# Editing an antibody Fv against a Mesorhizobium NTF2 family protein

The starting design is an antibody Fv that sits against a nuclear transport factor 2 family protein from Mesorhizobium. Its light chain (LC) lays a long CDR-L1 across the target's strands and loops, while its heavy chain (HC) meets a helix and the loop that follows. All structures here are computed, and every verdict on binding comes from assessing those models, with nothing measured.

Target: MSQTDEGLISAAVERYILAMSVADEEGLRSIFHPSASVIGNYQNAVEWLSVDAYVGEVLGAGLPPNHGPSWTISLIDVTNDAGIVKIENEFGSMKFTDYLSLLKISGEWKIVSKLYHLHQ

Starting design: VH: QVQLVQSGAEVKKTGSSVKVSCKASGYTSTAYFIHWVRQAPGQALEWMGHFFLAEDETKYNDKFKGRVTLTVDRSMSTAYMELSSLRSEDTAMYYCKTNYKRSSYWGQGTMVTVSS VL: DIVMTQSPDSLAVSLGERATINCKSSQSLLDPKLKLNYLTWYQQKPGQPPKLLIYWASYRASGVPDRFSGSGSGTDFTLTISSLQAEDVAVYYCQNYNLRRLTFGQGTKVEIK

Folding the sequences together gives this model.
């Protein structure tokens, strides 16, 4: 795999994090594939959101200015036009892991799924 | 600058219905929630339900199940709350609300007075 | 449903003194995908709709004086007014802003002693 693809994926992750930090609807919709899902366990049930539902929650929740937990990419694994990213996030005492699955479509990496996990 | 403007005060008899409108100006995203909340005189705020525009989804507080209908007219940027089979204890100030980005927006309130 | 319980129901505080309001939820308000607590505080004066003071447990809304602060996480939250002013006489509500369902505390009436 080319270093260029890992660099492009890292840039896509940064754009995603920045769009979240300012509740940028256009930014989020440009980074996520329209058919993507946001998935995780929440309060003893599976949450499975469409992109529209996820963006609606981001906008409707009223995220704080520059809500940007510290973040580190702990894994990028790319096979041709498919990739995964593992992101470790911290905010105060809260620790999170996000798994992103990405697909290269017309030269651009799009997020096709986000799996989230809250650590104790 | 989002503004939510509600319809005017209503005086209704028990057993009838009321339909309150909430027109949004300055913002017309399909990706947000419109909530309806009421407050009887001297009482705490009470959530009635919401309309989620991204999925055309409604959810209701079970206390009101069967009596509340929430709808949206997207072309007019207007949400509606209809409460049927009115009782005297439904006398309250009714609010629509939404959050957008980092702000909370409330309508000015619609007083509904129910008398026999 | 997530039950929100405030304490005290009413509070009388001298001008310039600290007012403290507690709010407890029956379940955690932490949202793991948004990475924040679903807790807001509102101020409501007679004849007015509620005014947002604090969102996501600890962030002051625009235009809210810095004497208002929020803290807490999970199930236990606090609103503090560090130096009570005359214009702070109001009813204060905590709210669970879980996007699927909102629930409100019963309110705390703050008065000048």
């Amino acid at each position: 795999m080319s270093q260029t693809d890992e660099g492009l994926i890292s840039a896509a992750v940064e754009r995603y994090i920045l769009a979240m930090s300012v509740a940028d609807e256009e930014g989020l919709r440009s980074i996520f594939h329209p058919s993507a899902s946001v998935i995780g366990n929440y309060q003893n049930a599976v949450e499975w959101l469409s992109v529209d539902a996820y963006v609606g929650e981001v906008l409707g929740a009223g995220l704080p200015p520059n809500h940007g937990p510290s973040w580190t990419i702990s894994l990028i694994d790319v096979t041709n036009d498919a990739g995964i990213v593992k992101i470790e996030n911290e905010f105060g005492s809260m620790k999170f892991t996000d798994y992103l699955s990405l697909l290269k479509i017309s030269g651009e990496w799009k997020i096709v799924s986000k799996l989230y996990h809250l650590h104790q | 600058q989002v503004q939510l403007v509600q319809s005017g005060a209503e005086v209704k008899k028990t057993g009838s219905s009321v339909k309150v409108s909430c027109k949004a100006s300055g913002y017309t995203s399909t990706a947000y929630f419109i909530h309806w909340v009421r407050q009887a005189p001297g009482q705490a705020l009470e959530w009635m339900g919401h309309f989620f525009l991204a999925e055309d989804e409604t959810k209701y507080n079970d206390k009101f199940k069967g009596r509340v209908t929430l709808t949206v007219d997207r072309s007019m940027s207007t949400a509606y709350m209809e409460l049927s089979s009115l009782r005297s204890e439904d006398t309250a100030m009714y609010y629509c609300k939404t959050n957008y980005k980092r702000s909370s927006y409330w309508g000015q309130g619609t007083m509904v007075t129910v008398s026999s | 449903d997530i039950v929100m319980t405030q304490s005290p129901d009413s509070l009388a505080v001298s001008l310039g003194e600290r007012a403290t309001i507690n709010c407890k939820s029956s379940q955690s308000l932490l949202d793991p995908k948004l990475k924040l607590n679903y807790l807001t505080w509102y101020q409501q004066k007679p004849g007015q709709p509620p005014k947002l003071l604090i969102y996501w447990a600890s962030y002051r809304a625009s235009g809210v004086p810095d004497r208002f602060s929020g803290s807490g996480s999970g199930t236990d939250f606090t609103l503090t007014i560090s130096s009570l002013q005359a214009e702070d006489v109001a009813v204060y509500y905590c709210q669970n802003y879980n996007l699927r369902r909102l629930t409100f505390g019963q309110g705390t009436k703050v008065e000048i002693k």

Numbering is sequential along each chain, with no antibody scheme applied. At the outset, HC Phe33 and Phe52 rest on the target helix at Glu57 and Ala53. LC Trp56 hydrogen-bonds to the backbone of target Ala61 and Gly62, and joins LC Leu36, Tyr55 and Tyr59 around target Pro64. LC Lys33 forms salt bridges with target Glu47 and Glu57, and LC Lys35 with target Asp98.

1. Basically, LC Tyr38→Gln pushes predicted binding upward. This CDR-L1 tyrosine only grazes target Tyr42 and Glu57, and the glutamine has no stable partner, but the whole Fv shifts. CDR-H3 gains packing, with HC Tyr100, Lys101 and Arg102 meeting target Leu59, Ala23 and Gly62, respectively. Meanwhile, LC Ser28 and Leu30 let go of the target. The benefit seems indirect, perhaps because removing the ring permits a better seating. The edit is carried forward.

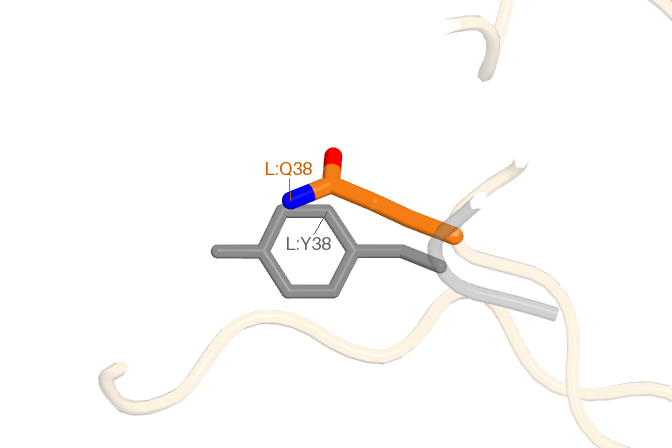
LC Tyr38→Gln, with the old binder laid onto the new pose, the old side chain gray and the new one orange; target residues, blue in close-ups, are too distant to appear here. Here and below, any dashes link polar atoms that lie close in one sampled model; some don't hold up in repeat predictions, and the text doesn't count them.

2. Here is the prediction for LC Tyr97→Arg: binding is down from the best design so far. In CDR-L3, the tyrosine lies against target Gly60 and hydrogen-bonds to its backbone. Arginine bonds to the backbone of both Gly60 and Ala61 but gives up the packing. A flat ring may cover this exposed glycine better than a flexible, charged chain can. Tyrosine stays.

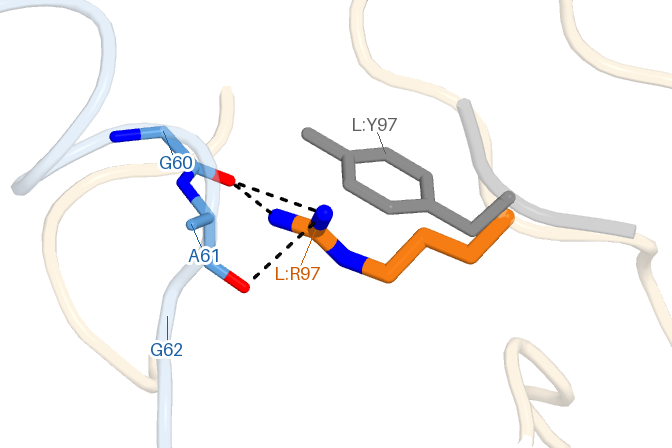
LC Tyr97→Arg beside target Gly60, Ala61 and Gly62.

3. The LC Lys35→Arg variant is expected to bind the target worse. The lysine, which by now rests on target Ser93, gives way to an arginine against target Asn89 and Phe96, and the pose moves. HC Phe33, Phe52 and Glu55 find new contacts in and beside the helix, but HC Glu55, Tyr100 and Lys101 lose their packing on target Ala53, Leu59 and Ala23. Although charge is conserved, the larger group may unseat CDR-H3 from a distance. The edit is dropped.

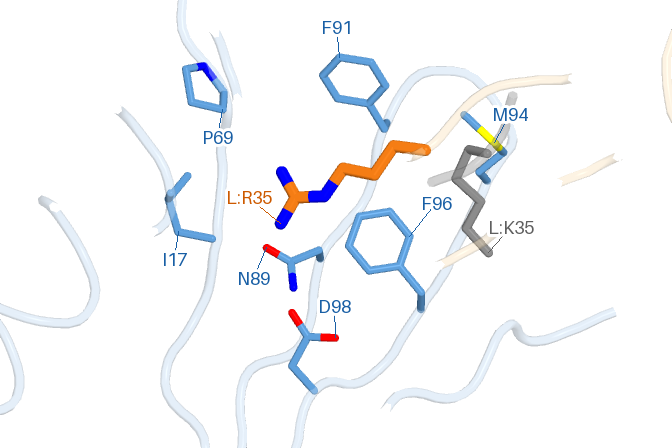
LC Lys35→Arg, with the old binder laid onto the new pose, among target residues including Asn89, Phe91, Met94, Phe96 and Asp98.

4. Together, HC Arg102→Gln and LC Pro32→Asn push modelled binding upward. The CDR-H3 arginine runs along target Gly62 through Pro65 and hydrogen-bonds to the Leu63 backbone. Glutamine keeps that bond and the Pro65 contact, suggesting that a shorter, neutral donor is enough. In CDR-L1, the proline has no lasting contact, and asparagine only brushes target Gln120. Neither edit is tested alone, so the credit cannot be divided. Both are kept.

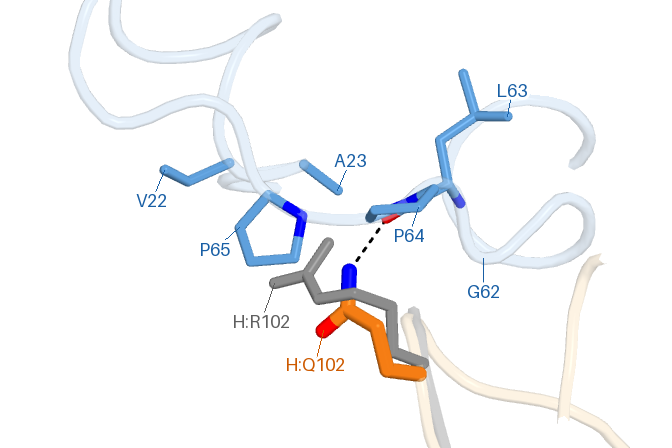
HC Arg102→Gln with target Val22, Ala23 and Gly62 through Pro65.

5. The computed call for LC Lys33→Gln is that binding is up. In the current pose, the lysine lacks its original salt bridges and simply leans on target Leu118. Glutamine retains that contact, adds target Tyr42, and hydrogen-bonds to the backbone of target Asn41, Gln43 and Leu118. An amide can both donate and accept hydrogen bonds, which plausibly suits this cluster of backbone groups. LC Asp31 and Leu34 also settle onto target Tyr42, though Leu34 leaves target Leu63, and HC Lys101 gains a bond to the target Ala23 backbone. This becomes the best design so far.

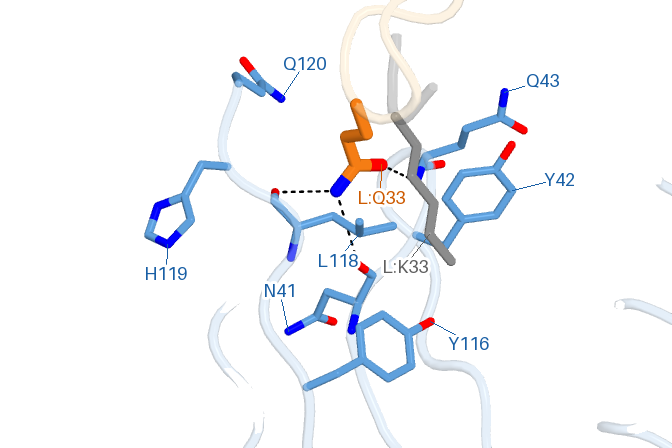
LC Lys33→Gln among target Asn41, Tyr42, Gln43, Tyr116 and Leu118 through Gln120.

6. The HC Lys101→Trp variant binds worse, according to the prediction. The backbone-to-backbone bond with target Leu59 survives, and the indole spreads over target Val22, Ala23, Gly62 and Pro65. HC Tyr100 even gains a bond to target Glu25. However, lysine's bond to the Ala23 backbone and its packing on Leu59 disappear, as does the bond from LC Gln33 to target Asn41. Broader coverage apparently cannot replace these specific contacts, and lysine remains.

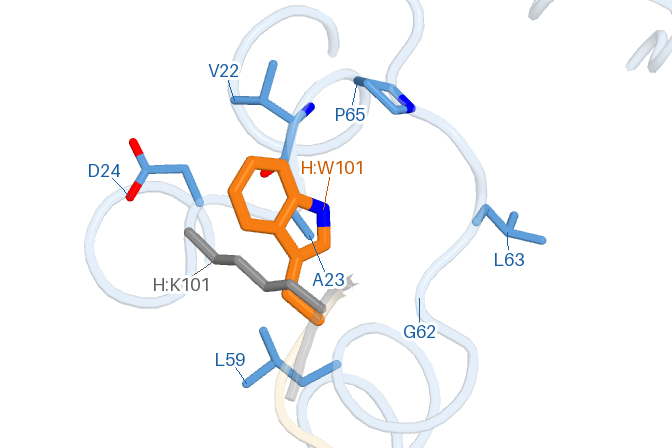
HC Lys101→Trp with target residues including Val22, Ala23, Leu59, Gly62 and Pro65.

7. LC Asp31→Glu pushes predicted binding downward. This CDR-L1 aspartate hydrogen-bonds to target Tyr42 and Gln43, whereas glutamate touches both but bonds only to Gln43. Nearby, LC Gln33 loses its bond to target Asn41, and LC Leu34 comes off Tyr42. The extra methylene likely misplaces the carboxylate and disturbs the loop. Aspartate is retained.

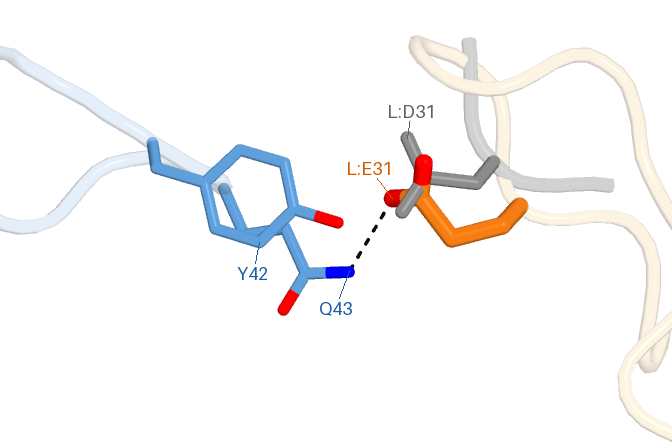
LC Asp31→Glu beside target Tyr42 and Gln43.

8. Here is the call for LC Asn32→Asp: modelled binding is flat. Asparagine skims target His119 and Gln120, and aspartate does the same while also grazing Gln43. Such a peripheral side chain seems to have little to gain or lose from a negative charge. The best design so far is unchanged.

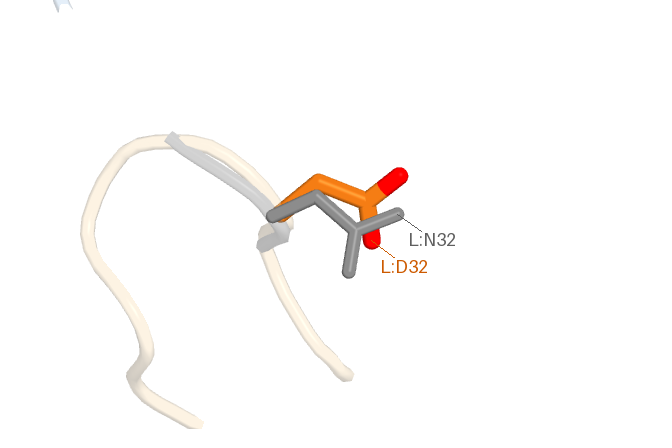
LC Asn32→Asp, with no target residue near enough to draw.

9. The variant with HC Phe52→Ser and LC Asp31→Asn is predicted to bind far worse. Beforehand, the CDR-H2 phenylalanine covers target Ala53 and Gly56, small residues that leave room for a ring, while the aspartate bonds to target Tyr42 and Gln43. The variant cannot be placed reliably, so its contacts are unknown, and this trial alone cannot apportion the damage. Neither edit is kept.

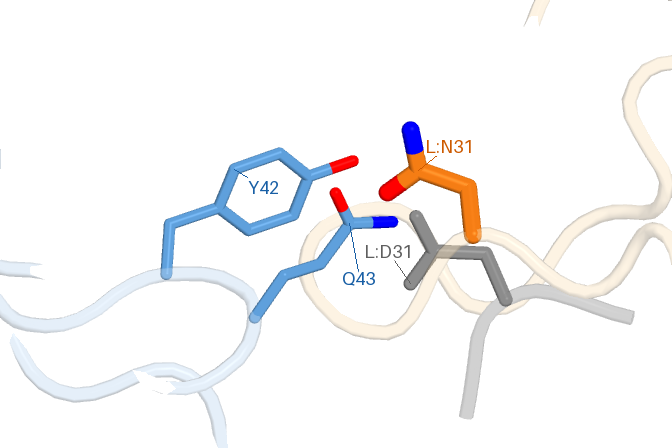
LC Asp31→Asn, with the variant laid onto the earlier design's pose, beside target Tyr42 and Gln43.

10. Basically, LC Leu36→Met leaves computed binding about where it is. Both side chains sit against target Pro64, so this CDR-L1 position appears content with either aliphatic surface against the proline ring. Leucine stays.

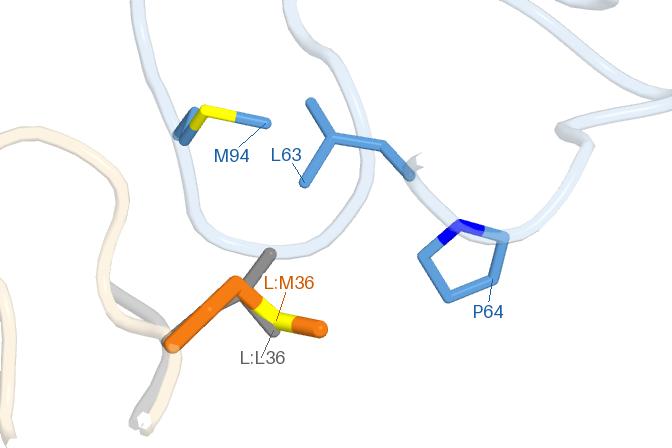
LC Leu36→Met with target Leu63, Pro64 and Met94.

11. For HC Asn99→Leu with LC Trp56→Val, the prediction is that binding is sharply down. The CDR-H3 asparagine only just reaches target Leu59 and Gly60. The CDR-L2 tryptophan bonds to the backbone of target Ala61 and Gly62 and lies over Leu63 and Pro64. No trustworthy pose emerges after the edits. Valine has neither the indole's breadth nor its donor, making it a reasonable suspect, but the leucine could also contribute. Both are discarded.

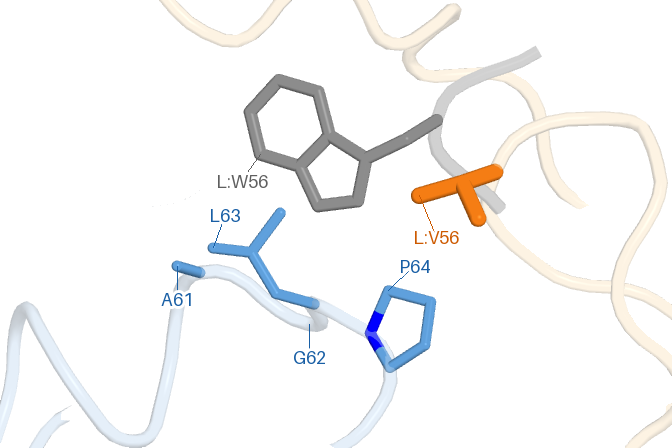
LC Trp56→Val with target Ala61 through Pro64.

12. The HC Thr28→Asn variant is expected to bind about equally well. Threonine, in CDR-H1, makes only glancing contact with target Glu25, and asparagine has no persistent contact. Little seems to be at stake on this rim, and threonine remains.

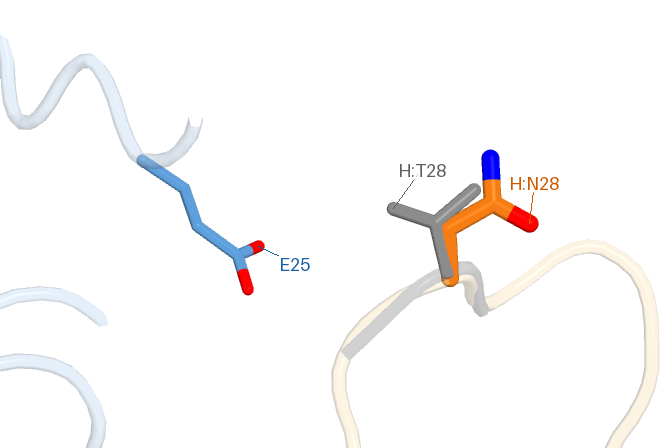
HC Thr28→Asn near target Glu25.

13. HC Lys101→Met pushes modelled binding downward. Methionine preserves the packing on target Ala23 and the main-chain bond with target Leu59, and HC Tyr100 again picks up target Glu25. Like tryptophan, though, it loses the bond to the Ala23 backbone and the packing on Leu59. Since methionine roughly matches lysine's shape, this points to the value of the terminal amine. The edit is dropped.

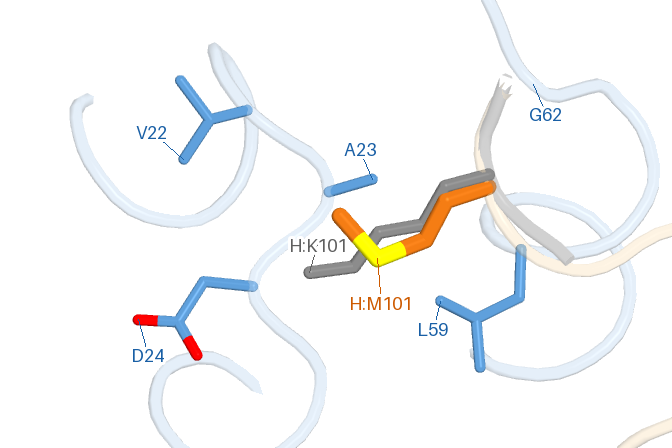
HC Lys101→Met with target Val22, Ala23, Asp24, Leu59 and Gly62.

14. Here is the call for LC Asp31→Asn alone: predicted binding is far down. Where aspartate bonds to target Tyr42 and Gln43, asparagine leaves no dependable pose to inspect. This edit is therefore enough to produce a loss like that of trial 9, and the effect of HC Phe52→Ser remains unknown. Taken with the milder loss for glutamate, it suggests that the carboxylate matters most and its reach matters too. Aspartate stays.

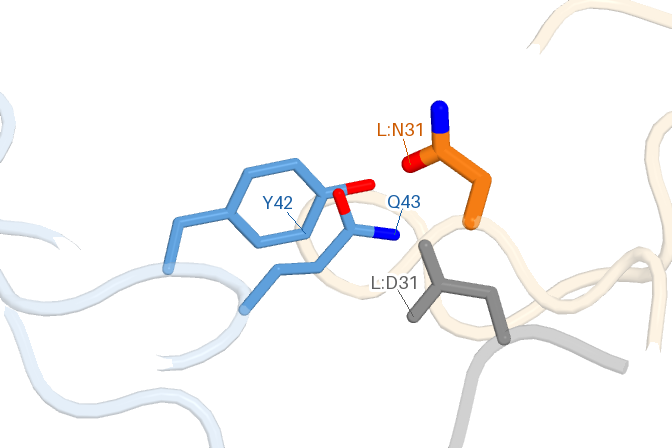
LC Asp31→Asn alone, laid onto the earlier design's pose, with target Tyr42 and Gln43.

The overall best is the design from trial 5, carrying HC Arg102→Gln and LC Pro32→Asn, Lys33→Gln and Tyr38→Gln. It is predicted to bind far better than the start, with a confidently modelled interface.

Final design: VH: QVQLVQSGAEVKKTGSSVKVSCKASGYTSTAYFIHWVRQAPGQALEWMGHFFLAEDETKYNDKFKGRVTLTVDRSMSTAYMELSSLRSEDTAMYYCKTNYKQSSYWGQGTMVTVSS VL: DIVMTQSPDSLAVSLGERATINCKSSQSLLDNQLKLNQLTWYQQKPGQPPKLLIYWASYRASGVPDRFSGSGSGTDFTLTISSLQAEDVAVYYCQNYNLRRLTFGQGTKVEIK

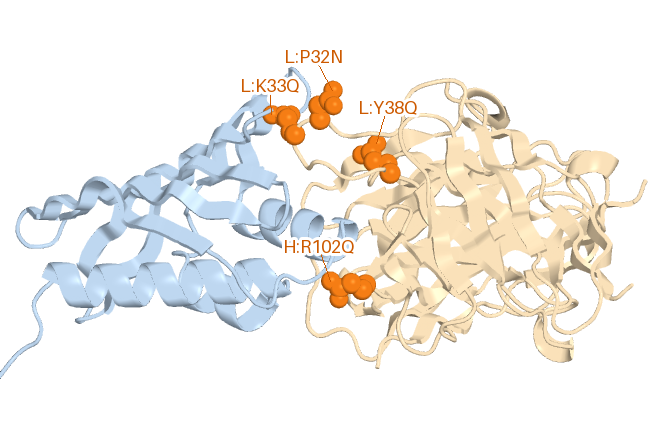
The final complex, with the target pale blue, the binder pale orange and side chains that differ from the start as orange spheres.

The predictions favor a binder that places hydrogen bonds precisely, many of them to the target's backbone. Around target Tyr42, that means a short carboxylate at LC 31 and an amide at LC 33. In CDR-H3, it means lysine at HC 101 reaching target Ala23, while glutamine suffices at HC 102 for target Leu63. Along target Gly60 through Pro64, the favored design keeps hydrogen-bonding aromatics, LC Tyr97 and Trp56, with leucine or methionine at LC 36. HC Phe33 and Phe52 cover the helix, and LC Arg100 pairs with target Glu57, though none of these three is tested alone. Glutamine is preferred over tyrosine at LC 38, apparently for the pose it allows. The models argue against lengthening or neutralizing LC Asp31, making HC 101 hydrophobic, or putting arginine at LC 35 or 97, even where the edit brings new contacts.